# An antibody Fv against an ArnR1-like winged helix domain

Our target is an ArnR1-like winged helix-turn-helix domain-containing protein from Nitrososphaerota. The site runs along a helix face and onto neighboring strands and loops. Every structure and outcome here is computed, and none has been tested by experiment.

Target sequence: MKYRSRTDITAQILEAANGGCTKAKIMYRTFLSYVQLRHYFVLLVEKDLLEYDGATQTYKTTDKGHRFIQAYNQIGGFIAARQERRGQQYQRAFKTR

Starting antibody: VH: QVQLQQSGADLVRPGASVKLSCTASGFDIIYDVLHWVKQRPEQGLEWIGRIDASDNSTKYAPKFQDKATLTADTSSNTAYLQLSSLTSEDTAVYYCGRMVLEESWGQGTTLTVSS VL: DIVMTQSQKLMSTSVGDRVSITCKASQIFPDGLAWYQQKPGQSPKPLIYLIDERFTGVPDRFTGSGSGTDFTLTINNVQSDDLADYFCLQLVRTRSTFGAGTKLELK

Structure prediction before any mutation:
């Protein structure tokens, strides 16, 4: 994946932080630089998509953050269906249910 | 030019309520989170709370949970701070602003609560 | 909530000095510490965010540092224009909190 939108990166951070995750592990899972991640954390906390827990020193995706992920995946489903139409005849021949 | 214009100074009696306004120009508040800050005379800054105008979700400092109500009207591009059951402790300057990445602040509204 | 403590309420200095203003958090946090400057009759002005990143237009004699619970704003070569109140602010939690402030004045 050569390019990621802000929405893509946000979804990846929120997915990595589901159930609570350390900053270092989120950085590893999302392939973000230290500087990029710091800026996303402040933004996502302000939007109430992510929350910090000082007792565990972890970031956790909020209920609003989970709703963001659900909406993001729904949009991604539309894109996947569009790409399947591009190879529709070939791909239907190999699909099983 | 980005600007946050706050309502003018107000003098109110104890026990009353007041609604302070903060109108944005140069940006649409629906894309932003607006924060409110209190400053008593010769004292420091206290964070009151913030509102996300996109969904009207709010967060408040515990001290202000039963004192302040934040609302936003995206059609008029205006955020509001309502203060209830006013006492002399509410005499202060109130600022609205953006705090994360896009920094801008209103000029402040002076509220005087006097018997 | 995270309590931000600025133990020095008033600091006296002279033009050209180096001054360090401290801020202590009640919990360890990695980032999300900002510094604000306020002059009499003016709105707060941001100086530093994310512990050590200067806002546009802030002179490089202002530096931020720290980690864990201990954070510092350092002003090198203090100018008369730097005489103001200075506040730390945490942005790590949705409920932000300010320190009580430190007033910098001339001796």
């Amino acid at each position: 994946m050569k390019y990621r939108s802000r929405t893509d990166i946000t979804a990846q951070i929120l997915e990595a932080a589901n159930g609570g995750c350390t900053k270092a592990k989120i950085m590893y899972r999302t392939f973000l630089s230290y500087v990029q991640l710091r800026h996303y954390f402040v933004l996502l906390v302000e939007k109430d998509l992510l929350e910090y827990d000082g007792a565990t020193q972890t970031y956790k995706t909020t209920d609003k953050g989970h709703r963001f992920i659900q909406a993001y995946n729904q949009i991604g489903g539309f894109i996947a269906a569009r790409q399947e139409r591009r190879g529709q005849q070939y791909q239907r021949a190999f699909k099983t249910r | 030019q980005v600007q946050l214009q706050q309502s003018g100074a107000d003098l109110v009696r104890p026990g009353a309520s007041v609604k302070l306004s903060c109108t944005a120009s140069g940006f649409d508040i629906i894309y932003d989170v607006l924060h409110w800050v209190k400053q008593r005379p010769e004292q420091g800054l206290e964070w009151i709370g913030r509102i996300d105008a996109s969904d009207n979700s709010t967060k408040y400092a515990p001290k202000f949970q039963d004192k302040a109500t934040l609302t936003a009207d995206t059609s008029s591009n205006t955020a509001y701070l309502q203060l209830s059951s006013l006492t002399s402790e509410d005499t202060a300057v109130y600022y609205c602003g953006r705090m994360v990445l896009e920094e801008s602040w209103g000029q402040g509204t002076t509220l005087t609560v006097s018997s | 909530d995270i309590v931000m403590t600025q133990s020095q309420k008033l600091m006296s200095t002279s033009v050209g000095d180096r001054v360090s203003i401290t801020c202590k958090a009640s919990q360890i946090f990695p980032d999300g510490l900002a510094w604000y400057q306020q002059k009499p009759g003016q709105s707060p002005k941001p100086l530093i965010y994310l512990i050590d990143e200067r806002f546009t237009g802030v002179p490089d004699r202002f530096t931020g540092s720290g980690s864990g619970t201990d954070f510092t704003l350092t002003i090198n070569n203090v100018q008369s224009d730097d005489l103001a109140d200075y506040f730390c602010l945490q942005l790590v939690r949705t409920r932000s909190t300010f320190g009580a402030g430190t007033k910098l004045e001339l001796k």

Antibody residues carry HC or LC, for heavy or light chain, and are numbered sequentially along each chain. Unprefixed residues belong to the target.

The helix presents Arg38 and His39, then hydrophobic Phe41, Val42, Leu43 and Val45, then Glu46 and Lys47. Asp48 and Lys64 lie nearby, and the strands contribute Tyr52, Gln57 and Tyr59. We compare each step with the current lead, initially the starting antibody.

## The Tyr52 strand and HC CDR2

We begin with HC Asp28 to Thr and LC Arg93 to Ser. The aspartate has no steady contact, while the arginine hydrogen-bonds to the Tyr52 backbone. The modelled interface improves, and we keep both mutations. HC Thr28 remains out of contact, and LC Ser93 just grazes Val45. Next door, LC Thr94 trades its hydrogen bond to the Val45 backbone for packing against Val45 and Asp48. A smaller side chain may let this loop settle, though we cannot separate the mutations.

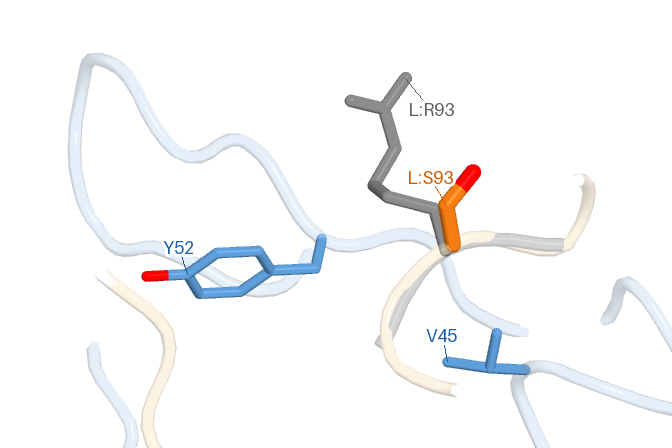
LC Arg93 to Ser near Val45 and Tyr52, with the old side chain gray, the new one orange and target residues blue. In every panel, a dashed line is a polar contact in that particular model; the description keeps to bonds found in a majority of the models.

Next come HC Arg50 to Leu and LC Phe29 to Thr. The arginine hydrogen-bonds to the Glu46 backbone, and the phenylalanine rests on Tyr52. The calculation disfavors this pair. The pose shifts, HC Leu50 meets Tyr28, LC Thr29 makes no lasting contact, and LC Pro30 leaves Lys23 and Tyr59. Leucine's side chain cannot donate a hydrogen bond, so an anchor has probably gone.

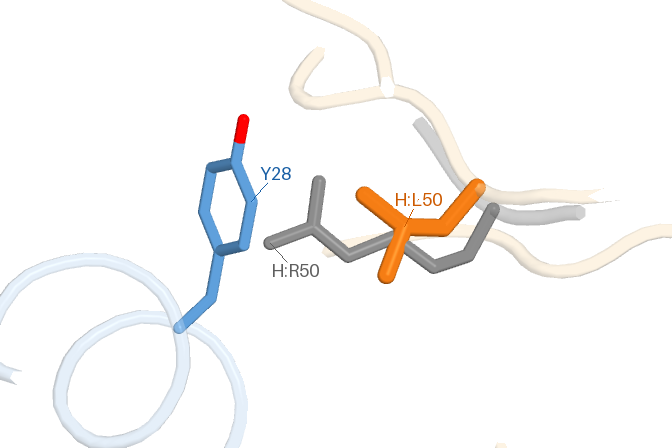
HC Arg50 to Leu with Tyr28, the earlier binder overlaid on the variant's pose.

Now we try LC Ile28 to Leu and LC Ser93 to Thr. The isoleucine packs against Gln57 and bonds through its backbone to Tyr52; the serine grazes Val45. The prediction is essentially unchanged, so the current lead stays. Leucine reproduces the isoleucine's contacts and threonine only brushes Val45 and Tyr52, as we might expect of conservative mutations.

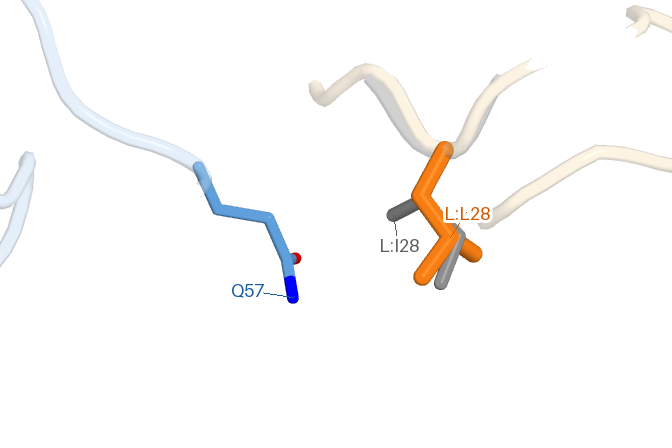
LC Ile28 to Leu beside Gln57.

We then pair HC Arg50 to Leu with LC Ser93 to Ala, changing the Glu46 backbone's partner and the light touch on Val45. This variant is predicted to bind much more weakly. It docks differently, with HC Leu50 on Tyr28 and LC Ala93 on Phe31. Both variants with this leucine have moved, suggesting that the arginine helps position the antibody.

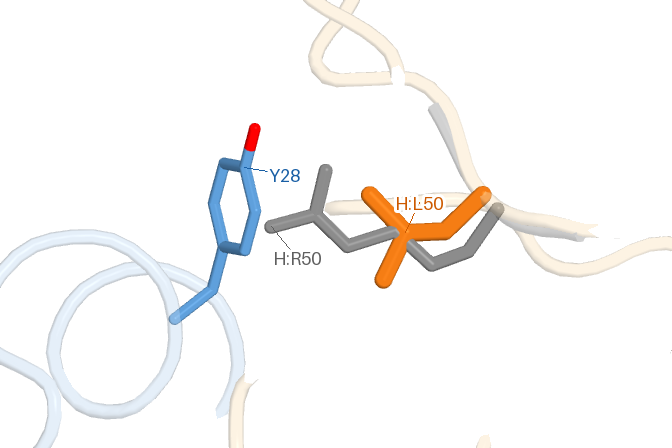
HC Arg50 to Leu and target Tyr28, with the earlier binder superimposed on the variant's pose.

Our next step combines HC Asp55 to Gly with LC Ser93 to Met. The aspartate forms a salt bridge with Lys64, and the serine sits lightly against Val45. The modelled interface deteriorates. Methionine reaches Tyr52 and Gly54, but glycine contacts nothing, and the pose slides. HC Val33 and HC Arg50 leave Glu46, and HC Asp52 loses Lys47. New salt bridges form elsewhere, apparently without compensating.

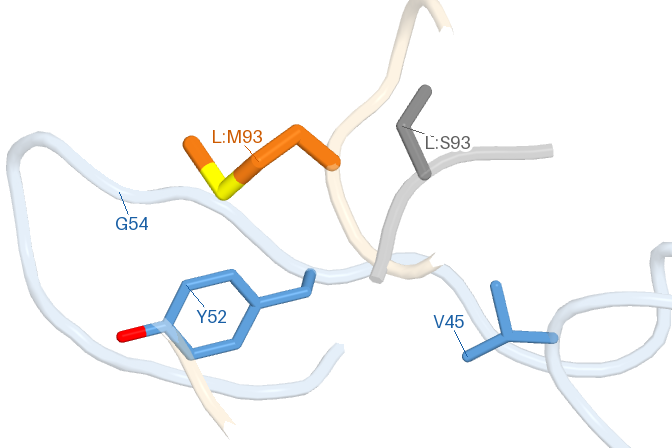
LC Ser93 to Met among Val45, Tyr52 and Gly54.

## The helix from Arg38 to Glu46

Consider HC Val100 to Ile with LC Phe29 to Leu. The valine lies against Val42 and Glu46, the phenylalanine against Tyr52. The calculation has no real preference, and we retain the current lead. Isoleucine keeps the valine's partners. Leucine loses Tyr52, but LC Pro30 and LC Asp31 gain hydrogen bonds to Lys23 and Tyr59 respectively, perhaps offsetting that loss.

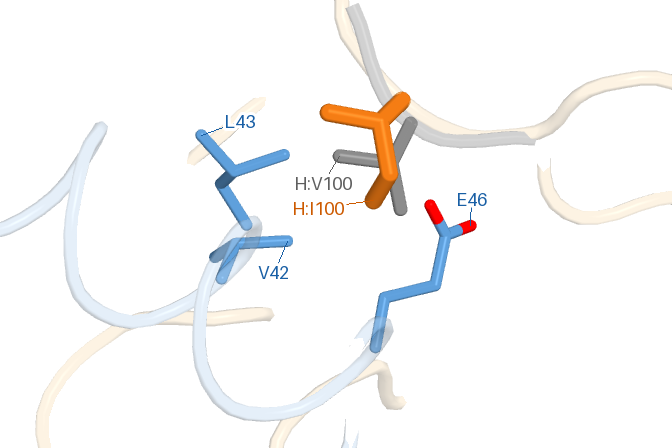
HC Val100 to Ile facing Val42, Leu43 and Glu46.

We turn to LC Leu50 to Gln and LC Val92 to Ala. The leucine packs against Arg38, His39 and Val42, with its backbone bonded to Arg38; the valine contacts Tyr52. Tighter binding is predicted, and this becomes the current lead. Glutamine gives up some packing but adds a hydrogen bond to the Arg38 backbone, while alanine only skims Val45 and Tyr52. HC Val100 and HC Leu101 now reach Leu43, and HC Arg50 packs against Glu46. The polar amide and smaller alanine may together let the heavy chain sit closer.

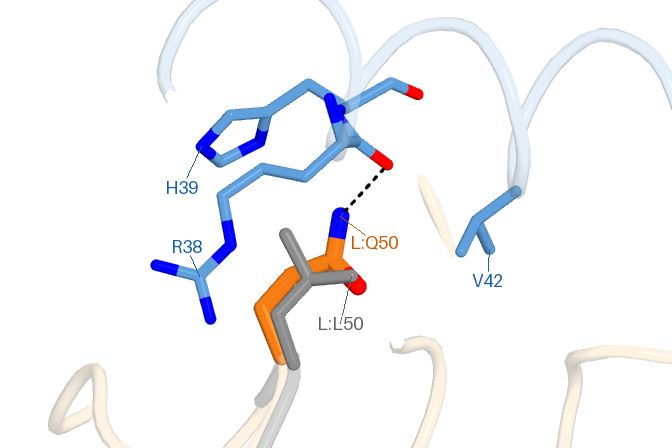
LC Leu50 to Gln alongside Arg38, His39 and Val42.

Next are HC Leu101 to Val and LC Glu53 to Tyr. The leucine covers Leu43, while the glutamate forms a salt bridge with Arg38 and hydrogen-bonds to His39. The pair is disfavored by the calculation. Valine falls short of Leu43, only brushing His39, and tyrosine lies against Arg38 without the charge pairing. Either loss could be responsible.

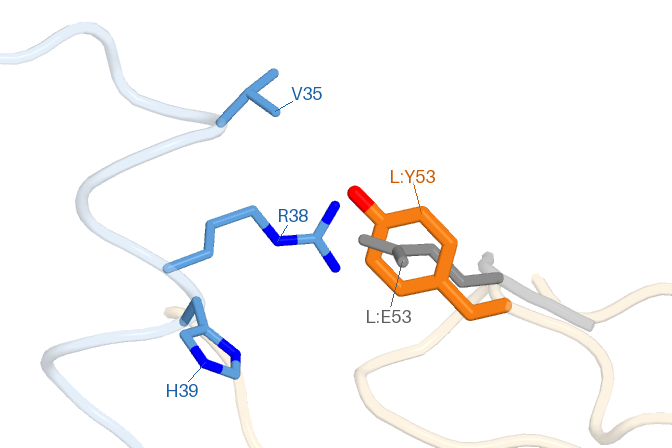
LC Glu53 to Tyr near Val35, Arg38 and His39.

## The charged flanks and LC CDR1

Now take HC Asp52 to Arg and LC Ile28 to Trp. The aspartate bridges Lys47 and Lys64, and the isoleucine contacts Tyr52 and Gln57. The modelled interface deteriorates sharply. No reliable pose emerges, so we have no contacts to inspect. Arginine would plausibly repel the lysines, and tryptophan might crowd the strands.

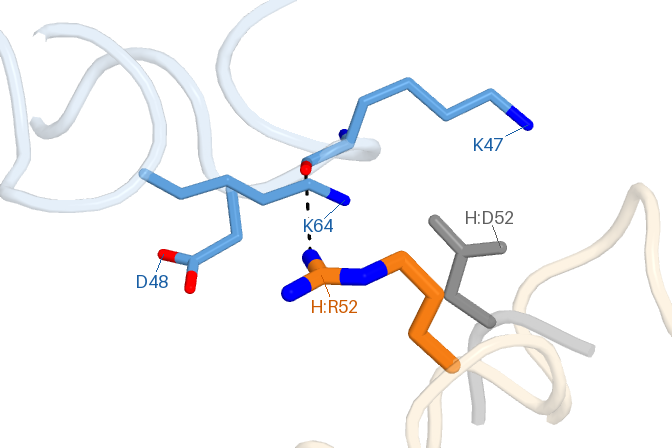
HC Asp52 to Arg with Lys47, Asp48 and Lys64.

We follow with LC Gln50 to Leu and LC Glu53 to Lys. Both original residues engage Arg38, and the glutamate also bonds to His39. Predicted binding weakens. Lysine puts a positive charge beside Arg38, while leucine regains Val42 but loses the bond to the Arg38 backbone. The heavy chain also lets go of Leu43. Repulsion and lost hydrogen bonding probably both contribute.

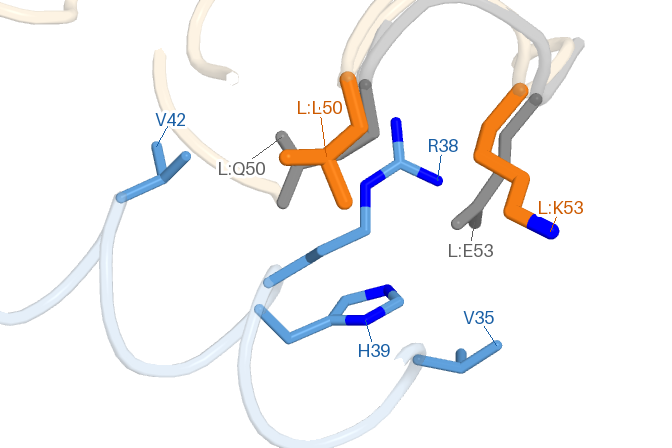
LC Gln50 to Leu and LC Glu53 to Lys around Val35, Arg38, His39 and Val42.

Then come LC Ile28 to Glu and LC Gly32 to Thr. The isoleucine contacts Tyr52 and Gln57, whereas the glycine scarcely reaches Val42. The calculation strongly disfavors the combination. Glutamate keeps only glancing contacts and loses the backbone bond to Tyr52. Threonine packs against Val42, yet the heavy chain loses Leu43, so the added bulk may be wedging the partners apart.

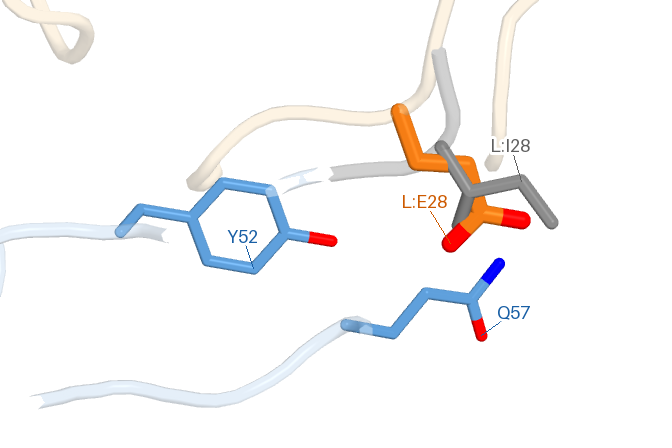
LC Ile28 to Glu beside Tyr52 and Gln57.

Our next mutations are LC Asp31 to Gly and LC Arg95 to Pro. The aspartate hydrogen-bonds to Tyr34 and forms a salt bridge with Arg38; the arginine has no stable contact. The modelled interface improves, and both go forward. Glycine only grazes Tyr34 and Val42, and proline stays off the target. However, LC Pro30 gains Phe41 and LC Ser93 bonds to the Tyr52 backbone. Better loop shapes may outweigh the lost salt bridge, especially with other acids facing Arg38.

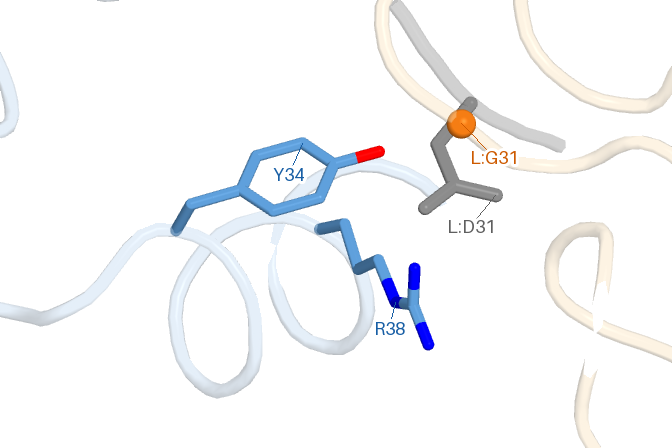
LC Asp31 to Gly near Tyr34 and Arg38.

## Around Glu46 and Val42

We now test HC Val33 to Ala with LC Leu91 to Met. The valine packs against Glu46, and the leucine brushes Val42 and Val45. Binding is predicted to be far weaker. Alanine still touches Glu46 and methionine remains marginal, but HC His35 and HC Arg50 lose their packing on Glu46, and the arginine loses a bond to the Val45 backbone. This cluster seems sensitive to small changes in shape.

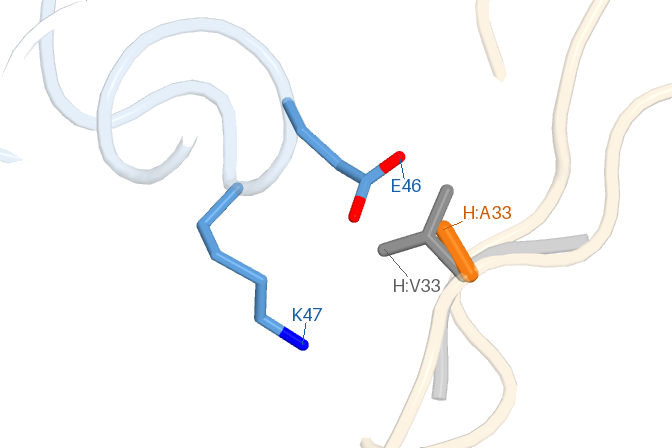
HC Val33 to Ala beside Glu46 and Lys47.

Another step joins HC Leu101 to Gln with LC Gly32 to Met. The leucine sits on Leu43, and the glycine is just within reach of Val42. Here the modelled interface deteriorates greatly. Glutamine abandons Leu43. Methionine packs against Phe41, Val42 and Tyr59, but the contacts of LC Pro30 with Phe41 and LC Ser93 with Tyr52 disappear. As with threonine, bulk at LC position 32 may displace more useful interactions.

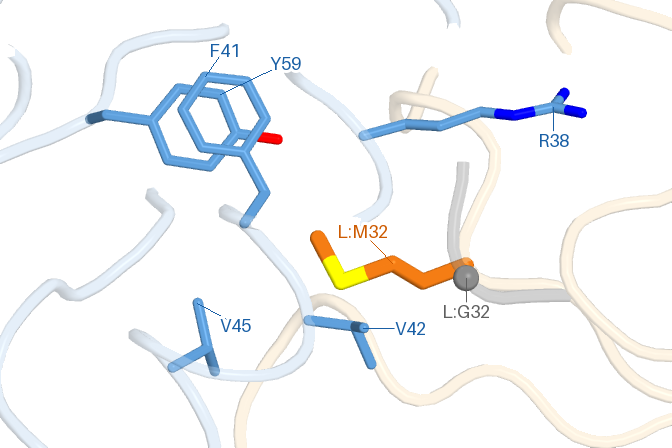
LC Gly32 to Met among Arg38, Phe41, Val42, Val45 and Tyr59.

Take HC His35 to Glu and LC Pro30 to Met. The histidine hydrogen-bonds to Glu46. The proline nestles among Lys23, Phe41, Tyr52 and Tyr59, with a backbone bond to Tyr34. This variant is heavily disfavored by the calculation, which finds no trustworthy pose. Glutamate could repel Glu46, and methionine lacks the compact ring that probably shapes this loop.

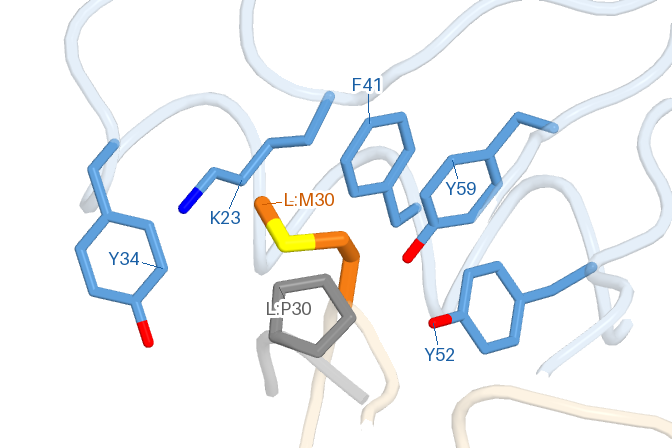
LC Pro30 to Met with Lys23, Tyr34, Phe41, Tyr52 and Tyr59, the variant overlaid on the earlier design's pose.

We also try HC Ser57 to Asp with LC Gln50 to Leu. The serine grazes Lys64, while the glutamine bonds to Arg38 and packs against it and His39. Much weaker binding is predicted. Aspartate gains a salt bridge with Lys64 but sits close to the like-charged Asp48. Leucine again forfeits the bond to the Arg38 backbone, and HC Arg50 loosens around Val45 and Glu46. Every comparison at LC position 50 points toward glutamine, although none isolates it.

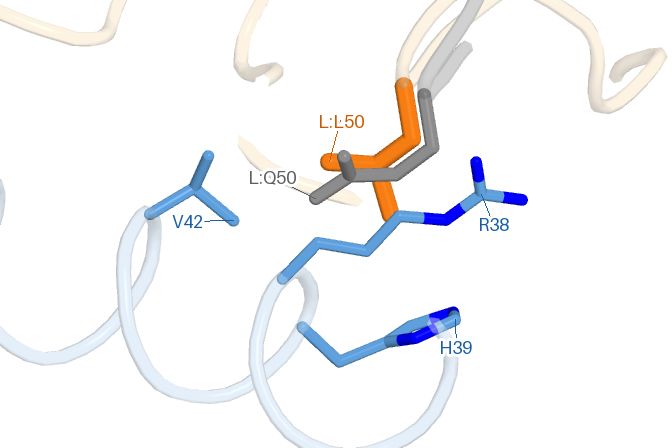
LC Gln50 to Leu facing Arg38, His39 and Val42.

## What this surface asks for

The best design carries HC Asp28 to Thr and, on the light chain, LC Asp31 to Gly, LC Leu50 to Gln, LC Val92 to Ala, LC Arg93 to Ser and LC Arg95 to Pro. Its modelled interface is confident and greatly improved over the start.

Final antibody: VH: QVQLQQSGADLVRPGASVKLSCTASGFTIIYDVLHWVKQRPEQGLEWIGRIDASDNSTKYAPKFQDKATLTADTSSNTAYLQLSSLTSEDTAVYYCGRMVLEESWGQGTTLTVSS VL: DIVMTQSQKLMSTSVGDRVSITCKASQIFPGGLAWYQQKPGQSPKPLIYQIDERFTGVPDRFTGSGSGTDFTLTINNVQSDDLADYFCLQLASTPSTFGAGTKLELK

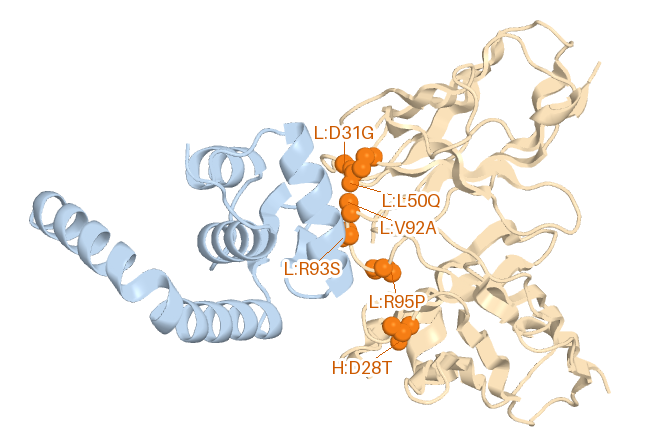
The final complex, with the target pale blue, the binder pale orange and side chains that differ from the start as orange spheres.

Because mutations came in pairs, individual preferences remain inferences. The predictions favor surrounding Glu46 with the hydrogen-bond donors HC His35 and HC Arg50, supported by HC Val33. They favor acids at HC Asp52 and HC Asp55 for Lys47 and Lys64, and HC Lys59 opposite Asp48. Around Arg38 and His39, they prefer the acidic LC Asp52 and LC Glu53 with the amide of LC Gln50.

For packing, the predictions favor aliphatic HC Val100 and HC Leu101 over Val42 and Leu43, isoleucine or leucine at LC position 28 against Gln57, and LC Pro30 among the aromatics. Small residues suit LC positions 31, 32, 92 and 93. The calculations argue against placing like charges together, removing the HC Arg50 anchor, or adding bulk at LC Gly32, even when it brings new contacts.